Side-chain substitutions in an antibody Fv against a DUF3240 protein

The target is a DUF3240 domain-containing protein from Gammaproteobacteria, and the sequence used may represent just one domain of it.

Target sequence: MNSDQQLLVLSVPPALEDSLVDWLLENENCAGFTSSLAYGHSHNTQNYNLTEQVTGRQKRIQFQLFGNSQANRAIINGLENEYKNSGLHYWLMPVIEEGRL

Starting Fv: VH: DVQLQESGPSLVKPSQTLSLTCSVTGDSIGRKRSSWIRKFPGNRLEYMGFVRFLDYTYYNPSLKSRISITRDTSKNQYYLDLNSVTTEDTATYYCANGPVGYWGQGTLVTVSA VL: DIVLTQSPATLSVTPGNSVSLSCRASQSVYPVLHWYQQKSHESPRLLIKYATNRVSGIPSRFSGSGSGTDFTLSINSVETEDFGMYFCQQTVSYPSTFGGGTKLEIK

Here is the predicted structure of the unmutated complex.
Amino acid sequence: MNSDQQLLVLSVPPALEDSLVDWLLENENCAGFTSSLAYGHSHNTQNYNLTEQVTGRQKRIQFQLFGNSQANRAIINGLENEYKNSGLHYWLMPVIEEGRL
Amino acid sequence: DVQLQESGPSLVKPSQTLSLTCSVTGDSIGRKRSSWIRKFPGNRLEYMGFVRFLDYTYYNPSLKSRISITRDTSKNQYYLDLNSVTTEDTATYYCANGPVGYWGQGTLVTVSA
Amino acid sequence: DIVLTQSPATLSVTPGNSVSLSCRASQSVYPVLHWYQQKSHESPRLLIKYATNRVSGIPSRFSGSGSGTDFTLSINSVETEDFGMYFCQQTVSYPSTFGGGTKLEIK
């Protein structure tokens, strides 16, 4: 059996956390997710606010979603339609194995 | 299409609890936020709160200790209880599917002695 | 709370003309702003979600634009059925908040 399981990672500005949590919870293609606080570090600080320029880091909320390629593609398409120009950055990672105990 | 209908008393006395029901047809309330919103005289709208998947709730801090939102997924209904009402709670109450989506027709509730 | 300020409060227009309604936020709401129409004794009707996405079944004469703090609902060639109240809503943070509304009326 071929595995097409993927981890979809979303990185968003903290201000978008609540709206994205709700958007994902209502999305039928999303089986669940985890979220965490992360800090972005970049040599390019053009879009950092004043506090971020002082601290040298940008706060982000990172979401991790497990799903097959069809489900994750549907989620990505919805985000591209409804969260364009929001500062959302995403990437997909293949999953070699997933399980529950 | 999703349809929502509010029901409950149209007149409530001060200090009593306002209890409303939202009946939903055309879709399950299961995963979605089941919201209550009210419109005051003068057209100001206030988002009151929601109940969602796993019965997690959010309540507007302006109402925090007075409000309770619950649901019964087997009946596809959800409920608003607003305790200790005053005349300032006179408003048209709407239920809504999610924070953005379909709204009911609204029900006017007057709080008067 | 994020304050949404709509202008003008009332807009009088002759059918066939085009109008623009403004919604301004006290802080960035990104594209997470929505537009509703409400006619007397009717439920609010979602027109535009996420600033620009027209809901299925909404006539193409309605369009939304903007991001951040400044948003516009445009109605090209207003029809008699378009008269009523229009309000914006942000859902970027809780509590969700609404604008005070713009009444679109004939003449």

The site comprised a helical stretch from Ala15 to Glu26 and the loop after it, together with helical Asn81 and Glu82 and the loop from Tyr83 to Ser86. It mixed acidic side chains with hydrophobic ones.

All structures and effects described here were computed, not measured by experiment. Antibody residues carry the prefix VH or VL and are numbered sequentially along each chain; unprefixed residues belong to the target. Each variant was made from, and compared with, the baseline, meaning the best design up to that point.

1. VH Arg31 to Leu, with VL Val92 to Met, gave a poorer predicted binder. In CDR-H1 the arginine had hydrogen-bonded to the backbone of Leu25 and Cys30, while the CDR-L3 valine had rested against Leu16. The variant could not be placed reliably on the target. A leucine side chain cannot donate hydrogen bonds, which may have mattered, but the paired substitutions could not be judged separately.

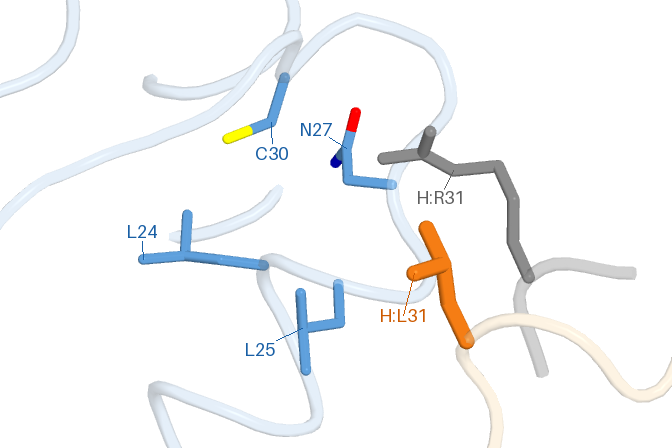
VH Arg31 to Leu near Leu24, Leu25, Asn27 and Cys30, with the old side chain gray, the new one orange and target residues blue. Each close-up shows one of several predicted models, with close polar atoms joined by dashes; the discussion ignores those that don't recur across predictions.

2. VL Val32 to Arg and VL Tyr94 to Phe together made a far poorer predicted binder. The CDR-L1 valine had only grazed Leu16, Ser19 and Tyr83; the CDR-L3 tyrosine had lain against Asp18 and hydrogen-bonded to Asp22. No dependable binding mode emerged. Either crowding by the long arginine or loss of the tyrosine hydroxyl could have been responsible.

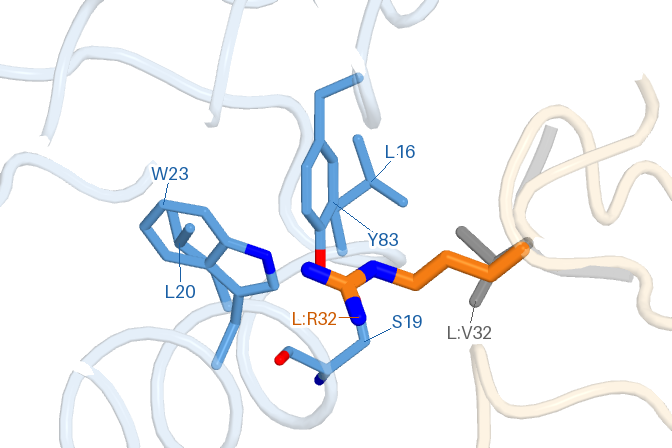
VL Val32 to Arg, overlaid on the baseline pose, near Leu16, Ser19, Leu20, Trp23 and Tyr83.

3. VH Val100 to Ile left predicted binding essentially unchanged. Neither side chain at this CDR-H3 position made consistent contact with the target, so the extra carbon presumably had little to act on. The valine was retained.

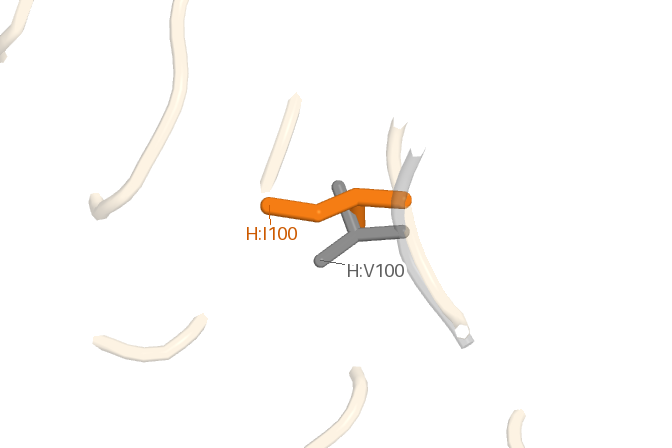
VH Val100 to Ile, with no target residue close enough to be drawn.

4. VH Phe50 to Leu produced a poorer predicted binder. This CDR-H2 phenylalanine had no lasting contact with the target, yet the variant's placement became uncertain. The contacts did not explain the result, although the ring may have supported neighbouring antibody side chains.

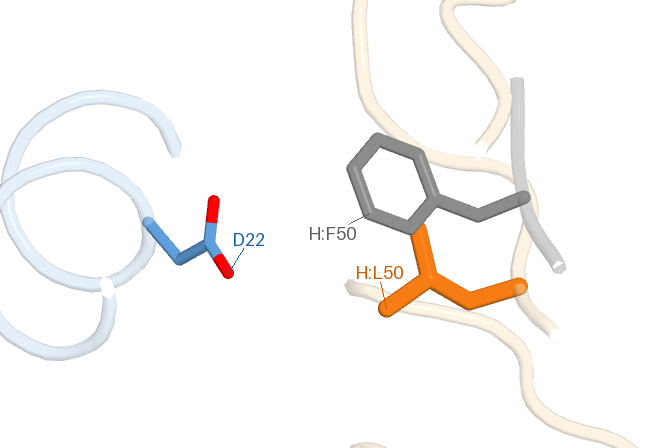
VH Phe50 to Leu near Asp22.

5. With VH Arg33 to Tyr, the Fv was a better predicted binder. The CDR-H1 arginine had formed a salt bridge with Asp22 and a backbone hydrogen bond to Glu26. Tyrosine gave these up, but hydrogen-bonded to Asp22 and lay against both acidic residues. Elsewhere, VL Tyr50 gained contact with Trp23 and VL Asn53 with Asn81, while VH Arg31 lost its bond to Cys30. A ring with a polar tip apparently suited this spot better than a flexible positive charge. This variant became the baseline.

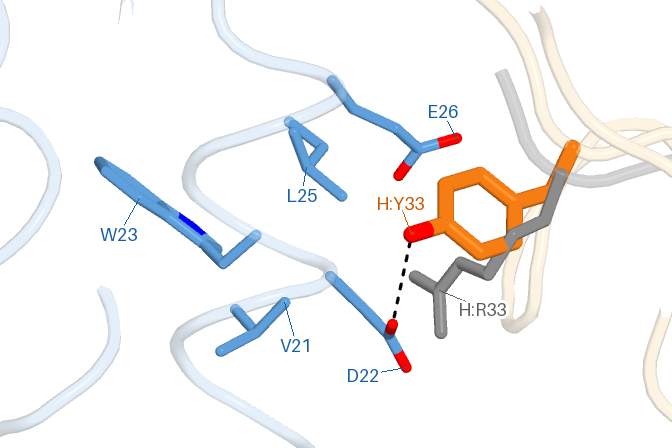
VH Arg33 to Tyr near Val21, Asp22, Trp23, Leu25 and Glu26.

6. VH Tyr33 to His, combined with VL Asn53 to His, yielded a better predicted binder. VH His33 stayed against Asp22 and Glu26, hydrogen-bonded to both, and restored the backbone bond to Glu26. In CDR-L2, VL His53 exchanged the asparagine's bond to the Asn81 backbone for one to Glu82. VH Arg31 also regained its bond to Cys30. Histidine offers a compact ring that can donate hydrogen bonds to carboxylates, which plausibly helped, though neither substitution could be credited alone. Both were carried forward.

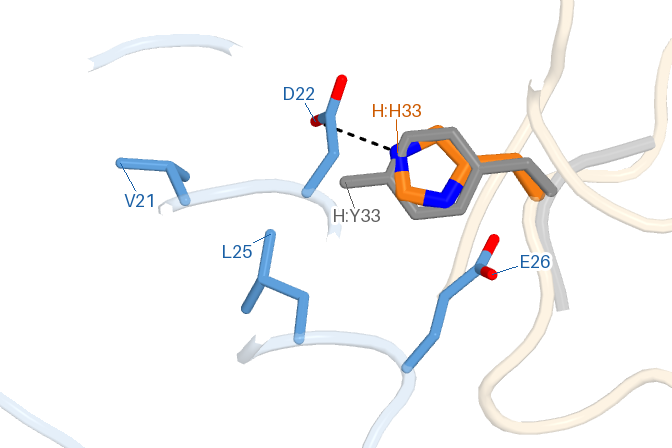
VH Tyr33 to His near Val21, Asp22, Leu25 and Glu26.

7. VL Tyr30 to Met plus VL Pro31 to Thr resulted in a much poorer predicted binder. In CDR-L1 the tyrosine had hydrogen-bonded to the Lys84 backbone and leaned on Asn85 and Ser86, while the proline had nestled against Leu16, Tyr83 and Ser86. Methionine instead met Pro13, Ala15 and Leu16, and threonine only brushed Lys84 to Ser86. VL His53 also lost its bond to Glu82. The pair seemed to loosen the hold on this target loop.

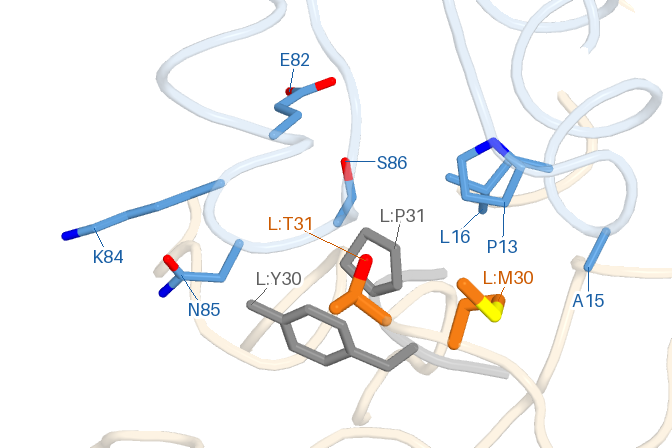
VL Tyr30 to Met and VL Pro31 to Thr near Pro13, Ala15, Leu16, Glu82, Lys84, Asn85 and Ser86.

8. After VL Tyr94 to Arg, the Fv was neither a better nor a poorer predicted binder. A salt bridge to Asp22 replaced the tyrosine's hydrogen bond, and VL Tyr30 lost contact with Ser86. Either donor appeared able to serve Asp22, with no net benefit from the charge. The baseline kept its tyrosine.

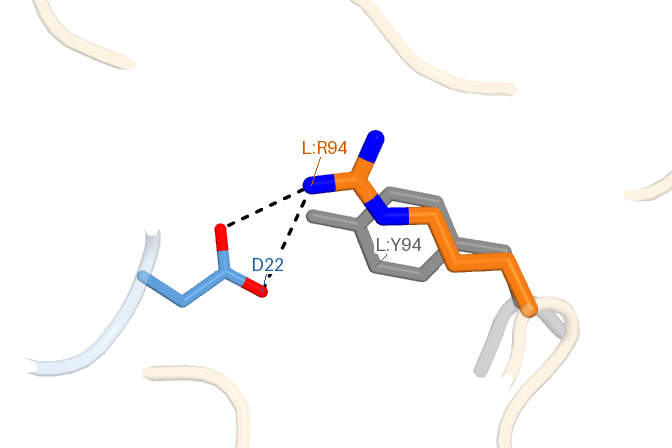
VL Tyr94 to Arg near Asp22.

9. VL Val32 to Asp made a far poorer predicted binder. The valine had sat against Ser19, and with aspartate the complex could not be modelled with confidence. Burying a carboxylate near Leu16 and Tyr83 would strip away its water, a likely cost on a target surface that was already acidic.

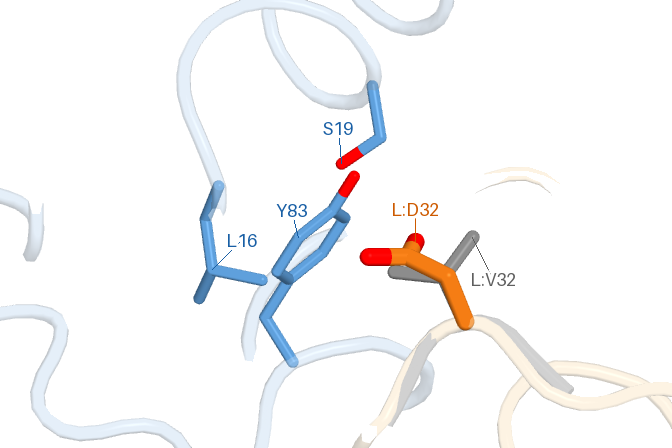
VL Val32 to Asp, overlaid on the baseline pose, near Leu16, Ser19 and Tyr83.

10. From VL Val92 to Gln came a much poorer predicted binder. The valine had only skimmed Ala15, Leu16, Asp18 and Ser19, so lost contacts hardly explained why the variant had no reliable placement. Glutamine, like the methionine in variant 1, is longer and unbranched at its beta carbon; the space may have favored a compact side chain.

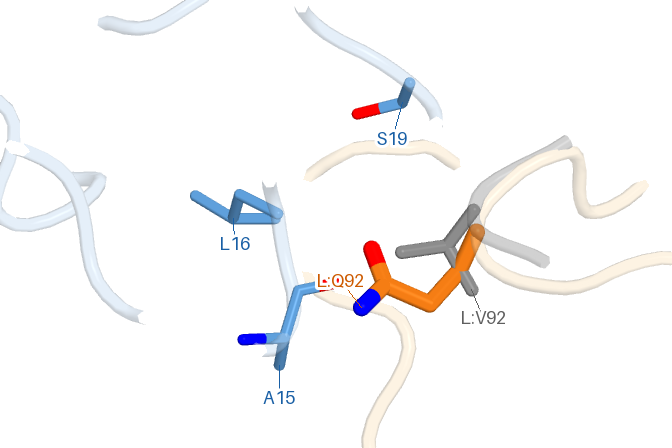
VL Val92 to Gln, overlaid on the baseline pose, near Ala15, Leu16 and Ser19.

11. VL Tyr50 to Trp, with VL Thr91 to Val, gave a far poorer predicted binder. The CDR-L2 tyrosine had fitted against Trp23, Glu82 and Tyr83, whereas the CDR-L3 threonine had just reached Ser19. The variant's position on the target was unresolved. The larger indole may have been too bulky, but loss of the threonine hydroxyl could not be excluded as a cause.

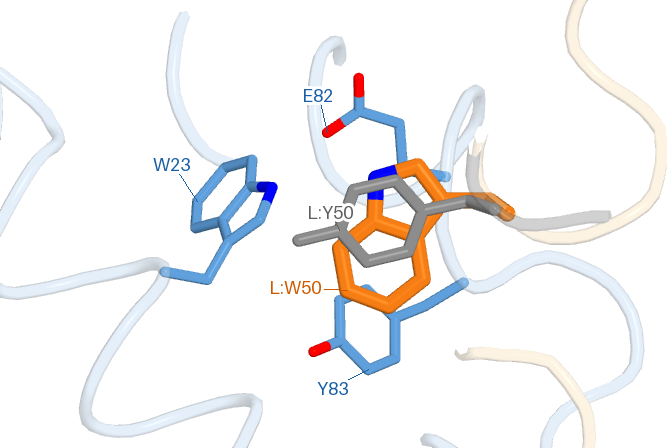
VL Tyr50 to Trp, overlaid on the baseline pose, near Trp23, Glu82 and Tyr83.

12. VH Arg31 to Ile left the Fv a poorer predicted binder. Arginine had hydrogen-bonded to the backbone of Leu25, Asn27 and Cys30; isoleucine made only a glancing contact with Leu25. Carbonyls exposed at the end of a helix are good acceptors for a guanidinium group. This single substitution suggested that a long donor was useful here, consistent with variant 1.

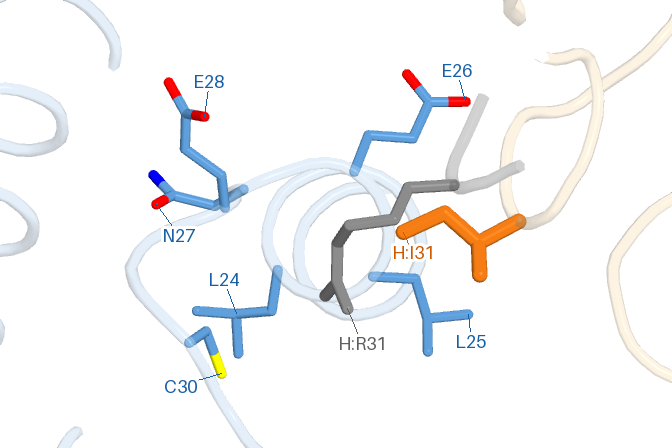
VH Arg31 to Ile near Leu24, Leu25, Glu26, Asn27, Glu28 and Cys30.

13. VL Val32 to Ile and VL Thr52 to Asp produced a much poorer predicted binder. Isoleucine touched Leu16 and Tyr83 in place of Ser19, and the CDR-L2 aspartate formed a salt bridge with Lys84, which threonine had scarcely reached. However, VL Tyr50 lost Trp23, and VL His53 lost both its contact and its hydrogen bond with Glu82. The new interactions apparently came at the expense of more useful ones, and either substitution could have caused the shift.

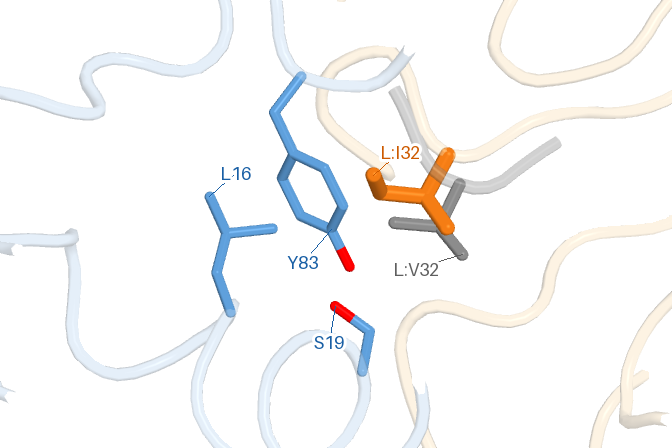
VL Val32 to Ile near Leu16, Ser19 and Tyr83.

14. With VH Lys32 to Glu, the Fv became a far poorer predicted binder. This CDR-H1 lysine had lain along Glu26 and formed a salt bridge with it. The variant had no well-defined binding mode, probably because the charge reversal turned attraction into repulsion.

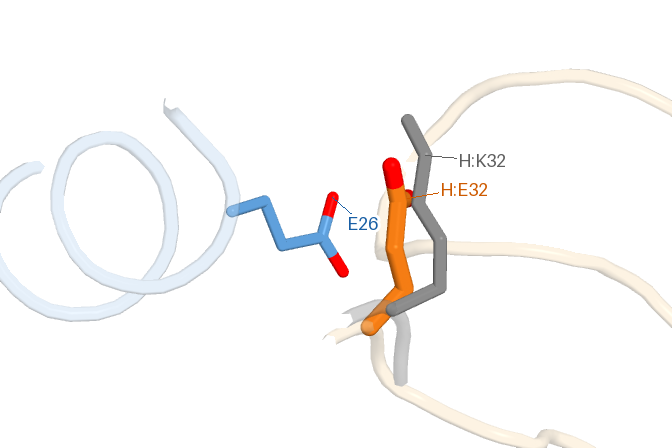
VH Lys32 to Glu, overlaid on the baseline pose, near Glu26.

15. VH Arg52 to Ser yielded a much poorer predicted binder. The CDR-H2 arginine had rested on Leu25, and the serine variant could not be positioned with any certainty. Serine was probably too short to cover the leucine, and it also removed a positive charge facing an acidic helix.

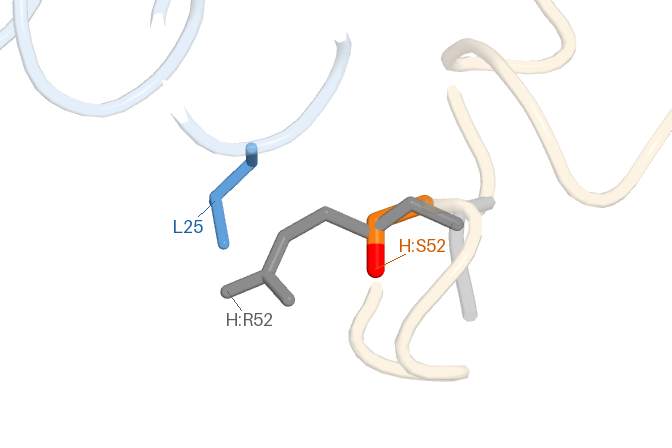
VH Arg52 to Ser, overlaid on the baseline pose, near Leu25.

16. VH Pro99 to Val made a better predicted binder. The CDR-H3 proline had contacted Asp22. Valine kept that contact, reached Glu26 as well and made a backbone hydrogen bond to it, although VL Tyr30 lost contact with Ser86. Proline lacks a backbone NH, so replacing it probably freed a donor for Glu26. This variant became the baseline.

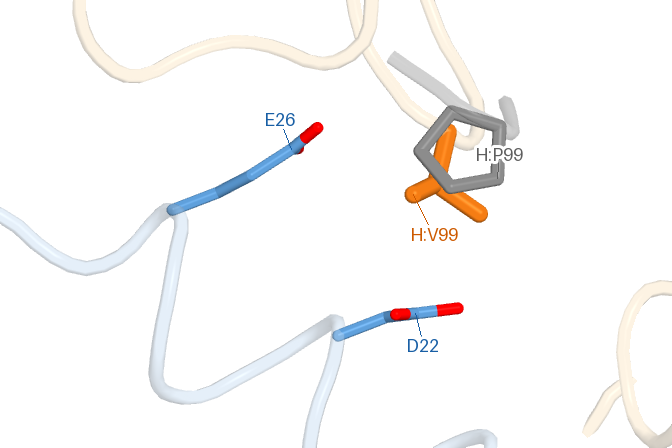
VH Pro99 to Val near Asp22 and Glu26.

17. VH His33 to Asn gave a comparable predicted binder. Asparagine kept the backbone bond to Glu26 but lost the histidine's side-chain interactions with Asp22 and Glu26. Meanwhile VH Arg52 gained a salt bridge with Asp22, which may have compensated. A ring was therefore apparently not essential here. The histidine was retained.

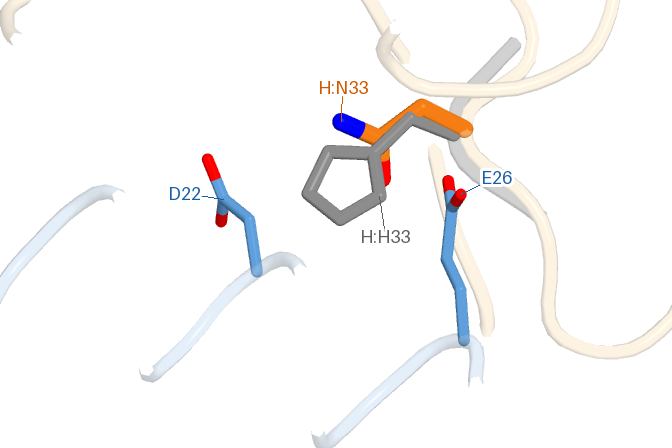
VH His33 to Asn near Asp22 and Glu26.

The best design overall was variant 16, a far better predicted binder than the starting Fv, with a confidently modelled interface. It differed from the start by VH Arg33 to His, VH Pro99 to Val and VL Asn53 to His.

Final Fv: VH: DVQLQESGPSLVKPSQTLSLTCSVTGDSIGRKHSSWIRKFPGNRLEYMGFVRFLDYTYYNPSLKSRISITRDTSKNQYYLDLNSVTTEDTATYYCANGVVGYWGQGTLVTVSA VL: DIVLTQSPATLSVTPGNSVSLSCRASQSVYPVLHWYQQKSHESPRLLIKYATHRVSGIPSRFSGSGSGTDFTLSINSVETEDFGMYFCQQTVSYPSTFGGGTKLEIK

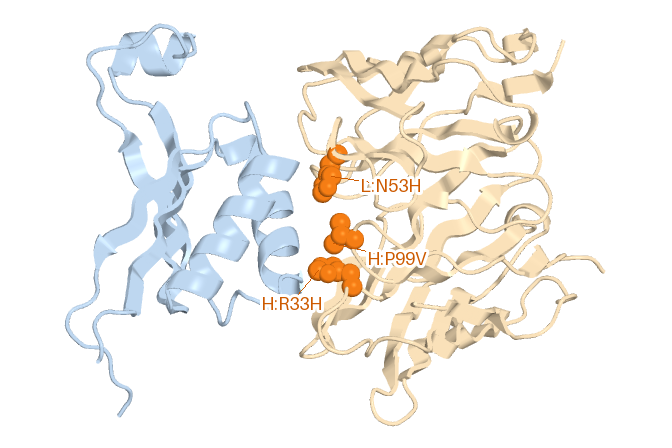
The final complex, with the target pale blue, the Fv pale orange and side chains that differ from the start as orange spheres.

Against this target, the predictions favored hydrogen-bond donors around Asp22 and Glu26: a neutral polar residue at VH 33, a free backbone NH at VH 99 as with valine, a positive lysine at VH 32, and tyrosine or arginine at VL 94. They also favored arginine at VH 31 for the backbone at the helix end, and at VH 52 to cover Leu25 alongside VH Phe53.

Around Glu82 and its loop, the preferred design had VL Lys49 and VL His53 engaging the carboxylate, VL Tyr50 against Trp23 and Tyr83, and VL Tyr30 and VL Pro31 holding the loop. Evidence there came from paired substitutions, and VL Lys49 was never varied. Compact valines were preferred at VL 32 and VL 92, as was phenylalanine at VH 50 despite its lack of steady target contact.

The predictions argued against acidic residues at VH 32 or VL 32, aliphatic ones at VH 31, a short side chain at VH 52 and longer ones at VL 92. They gave no reason to pursue a salt bridge for its own sake, especially at the cost of neighbouring contacts.